The target is a glutaredoxin domain-containing protein from Pentapetalae.

Target sequence: MDRVAKLASQKAVVIFSKSSCCMCHAIKRLFYEQGVSPAIYELDEDARGKEMEWALTRLGCKPPVPAVFIGGKFVGSANTILTLQLNGSLKNLLKNAGAIWL

Starting minibinder sequence: SSSSDGEENARIIIKILKDQFEGADDMSEDELKEFKDFLETVIKIVEKKENRGSEAWRELLSIAKAILKDIEKLIAEKAKAKSS

Here is the predicted structure of the unmutated complex.
């Protein structure tokens, strides 16, 4: 059973993170600036964290954190999220998942 | 000017970069390398835009490049300190 898949389906935006990760902090801040409160799962604080990190790598998430899921679907790591933010598409994804209104 | 969403998107990134840079002196070498990768990603994305003409986009590029220069110096300084 894939713990990542189970957790990723529980909220409109889910971020797998490490509490020691600078890039993860930047991406969490980005969502907070959009008015979104994602579900955050800190792999370095979870007993199954290494298992989840490997699962994220198998999904193609490079690096494996931050890993962002929107509407239960894997979107990408920091590069993908920054690209979507800067081209304006991130707001549309968030609206479609019901995470924001405008 | 251009789309207000596009300018706001760039200004959010500028704010994040400046806030993270304020803590750079306290970052470990690994943290600095992660920040360097983040900065390079921002620069790459902004440079691929076909000059949208937005002041915020030009400011973002300028700030990211300036910070990257400083971060590279900090990485070199920390690498030197470890080998001494």
């Amino acid at each position: 059973m894939d713990r990542v898949a189970k957790l990723a389906s529980q909220k409109a935006v889910v971020i797998f993170s490490k509490s020691s990760c600078c890039m993860c902090h930047a991406i969490k801040r980005l969502f907070y600036e959009q008015g979104v409160s994602p579900a955050i799962y800190e792999l370095d604080e979870d007993a199954r964290g290494k298992e989840m990190e490997w699962a994220l790598t198998r999904l193609g998430c490079k690096p494996p954190v931050p890993a962002v899921f929107i509407g239960g679907k894997f979107v990408g790591s920091a590069n993908t999220i920054l690209t979507l933010q800067l081209n304006g598409s991130l707001k549309n994804l968030l609206k479609n998942a019901g995470a924001i209104w405008l | 000017s251009s789309s207000s969403d596009g300018e706001e998107n760039a200004r959010i990134i500028i704010k994040i970069l400046k806030d993270q840079f304020e803590g750079a002196d306290d970052m470990s070498e690994d943290e600095l390398k992660e920040f360097k990768d983040f900065l390079e990603t921002v620069i790459k994305i902004v440079e691929k835009k076909e000059n949208r003409g937005s002041e915020a986009w030009r400011e973002l590029l300028s700030i990211a490049k300036a910070i990257l220069k400083d971060i590279e110096k900090l990485i070199a300084e920390k690498a030197k300190a470890k080998s001494s």

None of these binders has been made or tested; all structures and binding effects are predictions.

The first design carries I45V, in helix 2 of the binder, and is predicted to strengthen binding relative to the start. Isoleucine lies against target L82, T83 and L86, whereas the shorter valine keeps only L86. A close approach between the positive charges of binder K15 and target R29 also disappears, which may help, although the contacts do not clearly explain the gain. This design becomes the current lead.

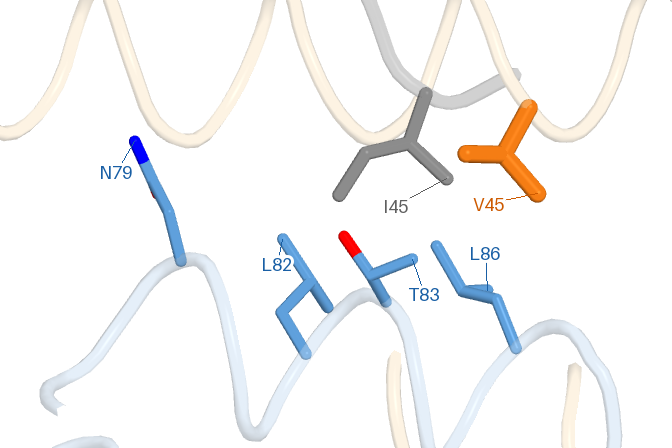
I45V is shown with target N79, L82, T83 and L86, with the old side chain in gray, the new one in orange and target residues in blue. Only one of the repeated predictions is pictured each time, with dashes for its possible hydrogen bonds; only those that persist from model to model count as bonds in the text.

With D5E in helix 1 and F38K in helix 2, predicted affinity is far lower than for the current lead. E5 reaches target K91, where D5 had no steady partner. K38 retains the phenylalanine's contacts with target M23 and L82 and adds A78 and N79, but brings a charge into a largely nonpolar patch, which is probably costly. Binder I13 and T41 lose target L82, binder Q20 loses target A26, and the like charges approach again. Neither change is isolated here, and both are dropped.

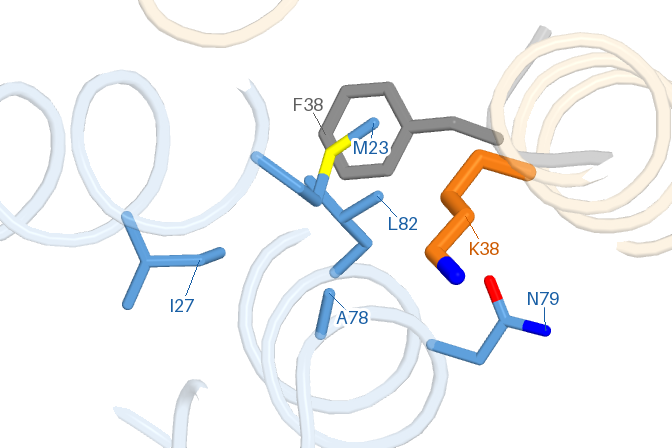
F38K is shown with target M23, I27, A78, N79 and L82.

N9R, in helix 1, is predicted to improve binding. The asparagine contacts only target Q85, to which it hydrogen bonds. The arginine hydrogen bonds to the backbone of target Q85 and L86, bonds to Q85 through its own backbone, and rests against Q85 and G88. Its length and hydrogen bond donors appear well suited to the backbone oxygens near the end of this target helix. Binder D5 also gains a salt bridge to target K91, and binder F38 reaches target A78. N9R joins I45V in the current lead.

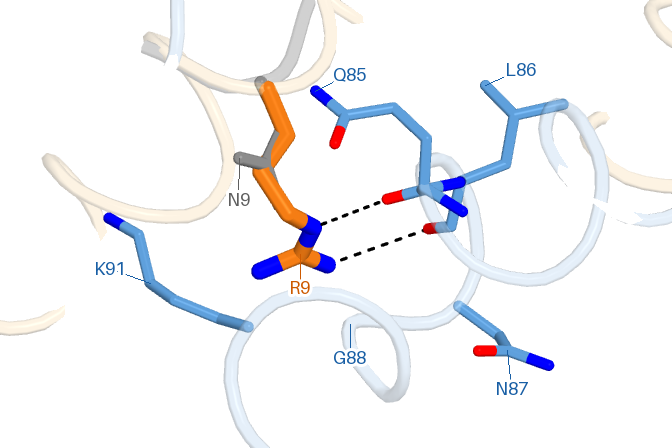
N9R is shown with target Q85, L86, N87, G88 and K91.

The modelled interaction gets weaker with F38Y in helix 2. Tyrosine stays against target M23 and L82 but loses A78. Its hydroxyl may be too polar or too bulky for this patch, a reading consistent with the earlier lysine design, and F38 is retained.

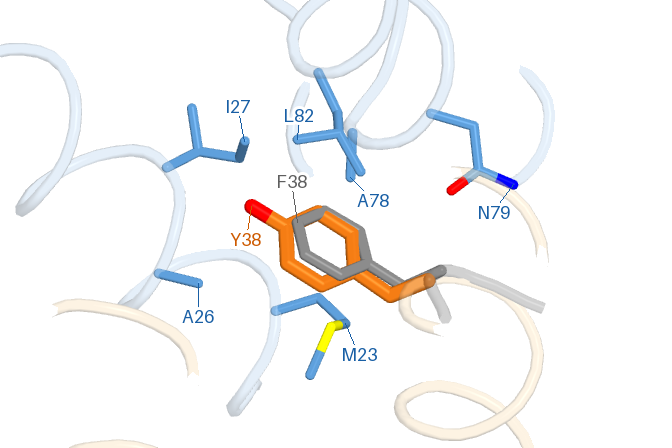
F38Y is shown among target M23, A26, I27, A78, N79 and L82.

A design combining I16Y in helix 1 with M27I in the following loop is far inferior by the score. I16 sits against target A26, R29 and L30, while Y16 meets A26 and L82; binder position 27 touches target C22 with either side chain. Target E33 loses its contact with binder I12 and its salt bridge to binder K15, and binder Q20 no longer hydrogen bonds to the C22 backbone. The larger ring may displace helix 1, though the effects of the two changes cannot be separated. Neither is kept.

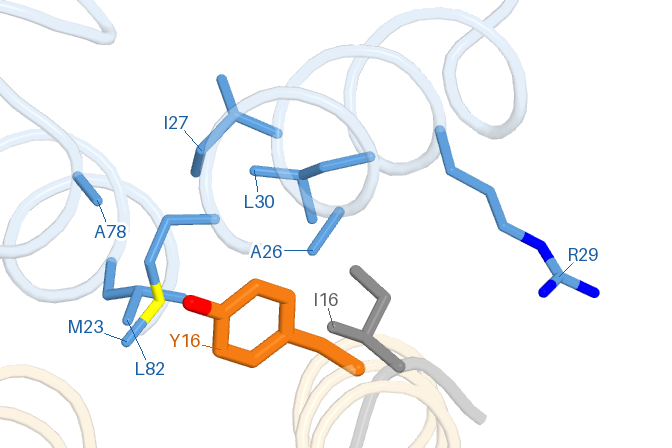
I16Y is shown with nearby target residues, including A26, R29, L30 and L82.

E31W, in helix 2, is predicted to impair binding and is discarded. Glutamate and tryptophan both lie against target C22, so the large ring finds no new partner. The contacts alone do not explain the loss.

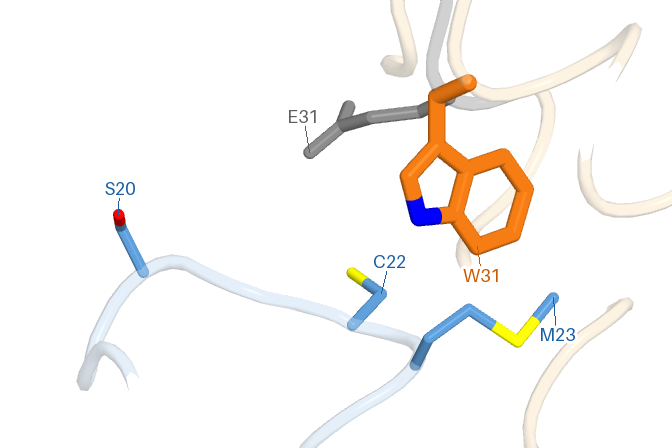
E31W is shown beside target S20, C22 and M23.

Together, D5F in helix 1 and D37S in helix 2 leave predicted affinity about the same. F5 gives up the salt bridge to target K91, while S37 hydrogen bonds to target N79, which the aspartate only grazes. Binder Q20 also gains contact with target M23. These gains and losses may cancel, or each may matter little; the current lead stands.

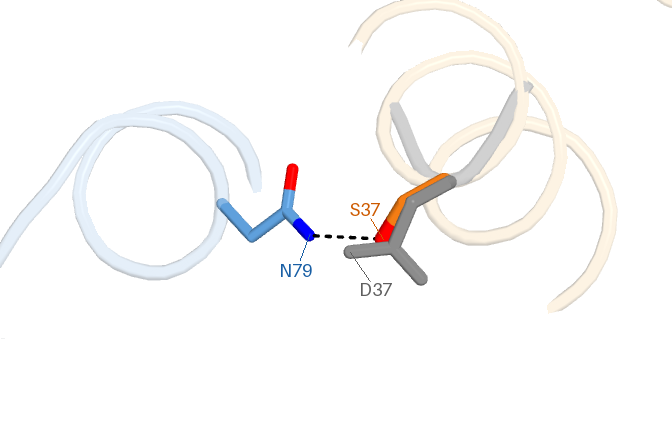
D37S is shown beside target N79.

Predicted affinity is lower with F35Y in helix 2. Both rings make only marginal contact with target M23, so the contacts offer no clear cause. The change is not carried forward.

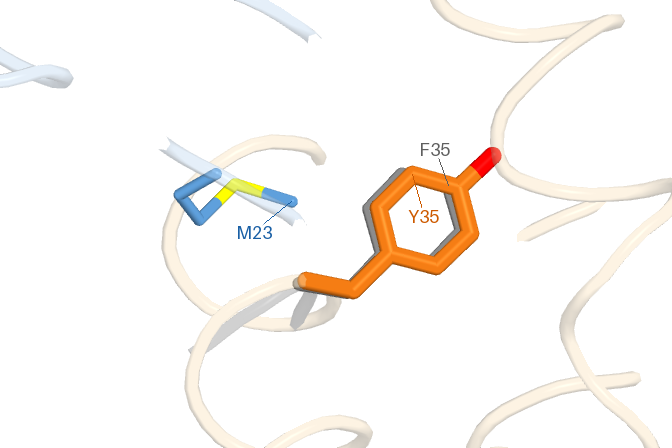
F35Y is shown beside target M23.

F35M, at the same position, is predicted to weaken binding. Methionine likewise just brushes target M23, and binder F38 loses its contact with target A78. Taken with the tyrosine result, this suggests that an unmodified phenyl ring fits best here, perhaps by supporting neighbouring binder side chains. F35 stays.

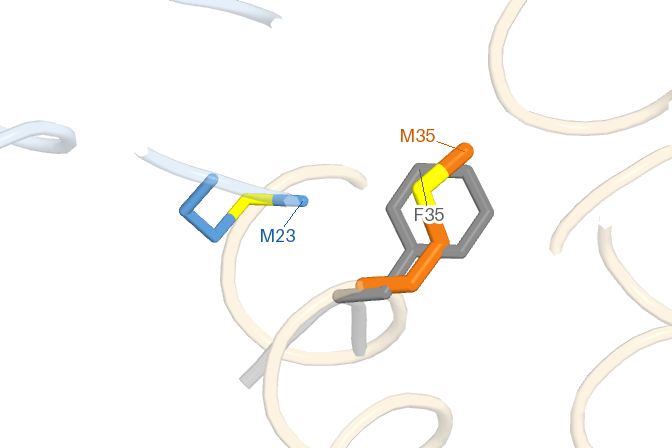
F35M is shown beside target M23.

The design with Q20D, in helix 1, is inferior to the current lead by the score. Glutamine hydrogen bonds to the backbone of target C22 and rests on A26; aspartate instead forms a hydrogen bond to target H25 and a salt bridge to R29. Elsewhere, binder K15 settles against target E33, and binder F38 loses target A78. The new polar contacts apparently do not compensate for those of the longer, neutral amide, and the change is dropped.

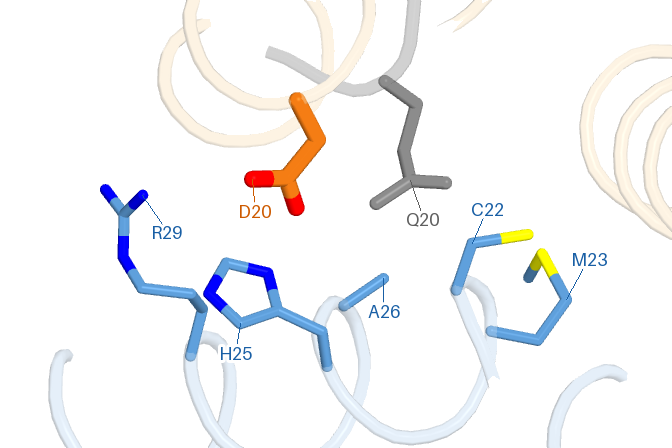
Q20D is shown with target C22, M23, H25, A26 and R29.

I63V, in helix 3, leaves the modelled interaction essentially unchanged. Neither side chain makes steady contact with the target, which is consistent with a position that tolerates a small trim. The current lead keeps I63.

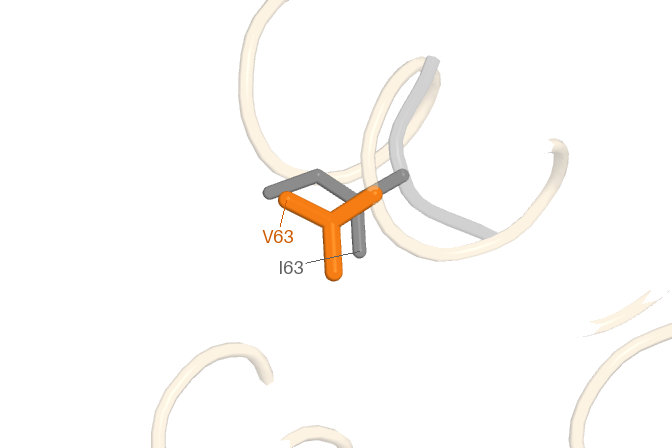
I63V is shown with no target residue close enough to draw.

D5E alone, in helix 1, is about level with the current lead by the score and is not adopted. The salt bridge to target K91 is lost and no steady contact replaces it, so that bridge seems to contribute little. The result also points to F38K as the likelier cause of the large predicted loss when the two were paired, although that design lacked R9.

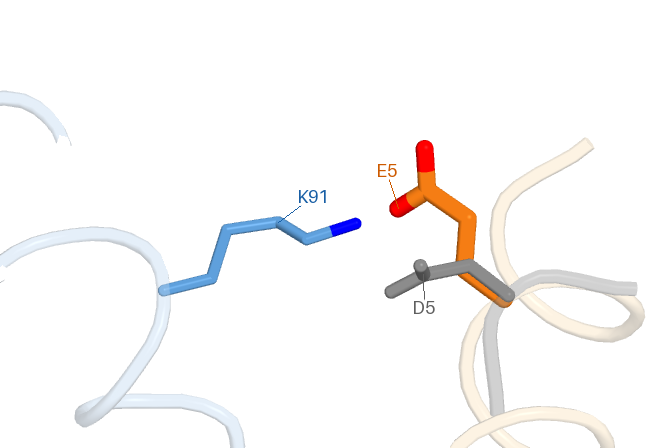
D5E is shown beside target K91.

Pairing Q20G in helix 1 with D37E in helix 2 is predicted to impair binding. Glycine loses both the hydrogen bond to the target C22 backbone and the contact with A26, while either acid at binder position 37 only skims target N79. Q20G is the more plausible cause, especially as glycine tends to destabilize helices, but it is not examined alone. Both changes are set aside.

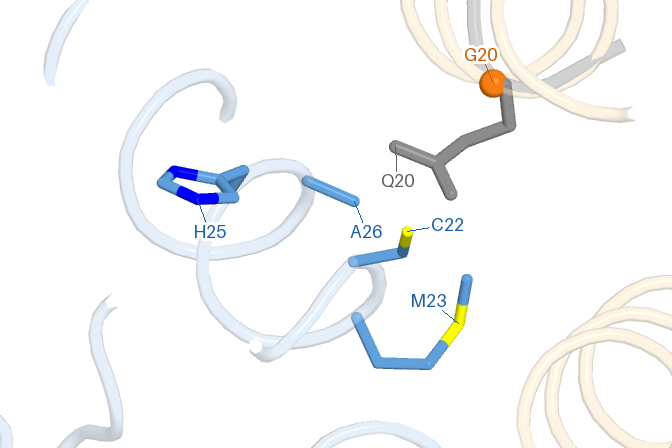
Q20G is shown with target C22, M23, H25 and A26.

With S28P in the loop before helix 2 and E31Q in that helix, the modelled interaction gets stronger. Q31 keeps the glutamate's contact with target C22 and adds hydrogen bonds to the backbone of target S20 and C22. An amide can donate hydrogen bonds, which a charged carboxylate cannot. Binder position 28 has no steady target contact before or after, though proline may stiffen the loop. Either change could contribute, and both enter the current lead.

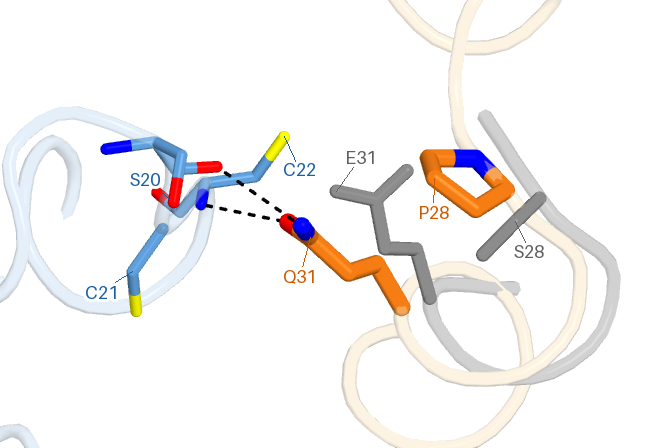
E31Q and S28P are shown with target S20, C21 and C22.

R9Q, in helix 1, gives lower predicted affinity. The arginine's hydrogen bonds to target Q85 and L86 vanish, leaving glutamine in only faint contact with Q85, L86 and G88. Binder K49 gains a hydrogen bond to the target L86 backbone, apparently without making up the difference. Like asparagine, glutamine seems to lack the reach and donor arrangement of arginine, and R9 remains.

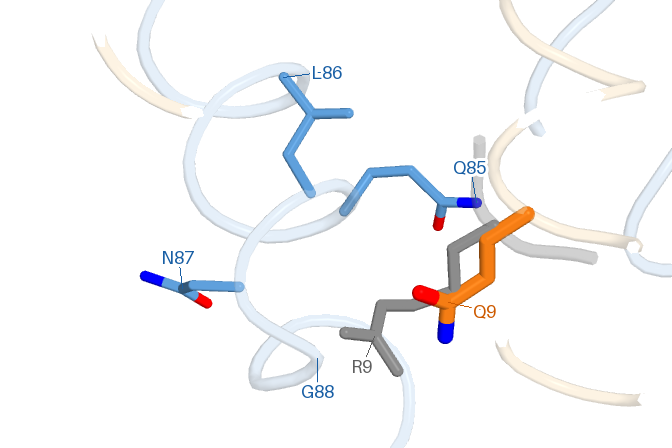
R9Q is shown with target Q85, L86, N87 and G88.

Q31N and F35Y, both in helix 2, are predicted to weaken binding greatly. N31 still touches target C22 but loses the hydrogen bonds to the S20 and C22 backbone, probably because it is shorter. Either ring at binder position 35 lies against target M23. Since F35Y alone was unfavorable in an earlier design, both changes may share in the loss, and neither is kept.

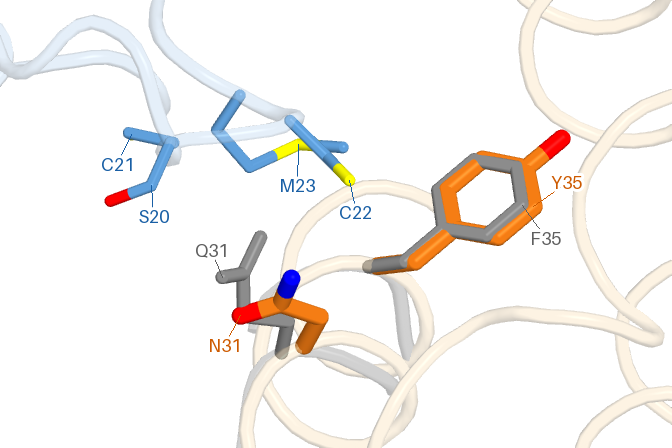
Q31N and F35Y are shown with target S20, C21, C22 and M23.

The design carrying I13V in helix 1 and V42A in helix 2 is superior by the score. Binder position 13 keeps target L82 and exchanges Q85 for L86. V42 sits against target L82, whereas A42 makes only light contact with L82 and L86, and binder V45 gains target T83. The smaller side chains may let this target helix settle more comfortably against the binder, though neither change can be credited alone. Both are kept.

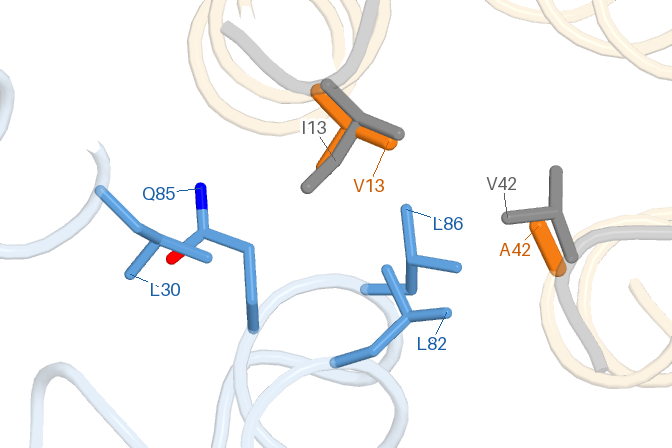
I13V and V42A are shown with target L30, L82, Q85 and L86.

This last design is the best overall, combining N9R, I13V, S28P, E31Q, V42A and I45V. Its predicted affinity is far higher than that of the starting binder, and its interface is modelled with confidence.

Final sequence: SSSSDGEERARIVIKILKDQFEGADDMPEDQLKEFKDFLETAIKVVEKKENRGSEAWRELLSIAKAILKDIEKLIAEKAKAKSS

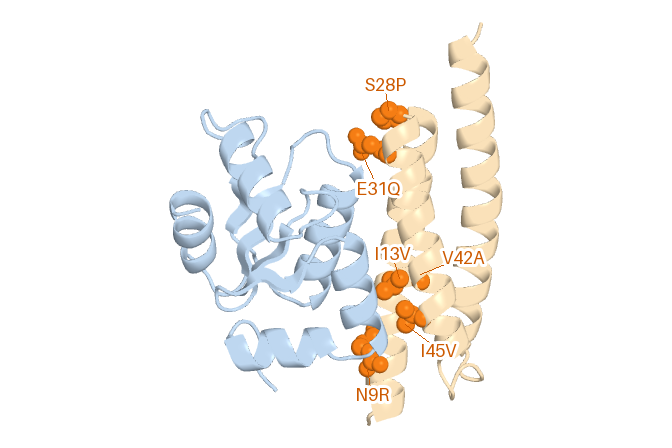
The final complex is shown with the target in pale blue, the binder in pale orange and the side chains that differ from the start as orange spheres.

Against this target, the predictions favor long polar side chains that hydrogen bond to its backbone. Binder R9 does this at target Q85 and L86, and binder Q20 and Q31 do so around target S20 and C22. Designs with asparagine or glutamine at 9, aspartate or glycine at 20, or glutamate, tryptophan or asparagine at 31 fare worse, although several of those comparisons involve a second change.

The predictions also favor nonpolar residues of well-matched size. Binder F38 covers target M23, A78 and L82, with binder F35 alongside at M23, and binder I16 lies on target A26, R29 and L30. Small side chains at binder 13, 42 and 45 suit the surface formed by target L82, T83 and L86, with 13 and 42 assessed only as a pair. Salt bridges from binder K15 to target E33 and from binder D19 to target R29 are present, but those binder positions are never varied, while the bridge from binder D5 to target K91 appears dispensable. The changes to avoid are tyrosine at 35 or 38, methionine at 35 and, on the less direct evidence of paired changes, lysine at 38 or a bulky ring at 16.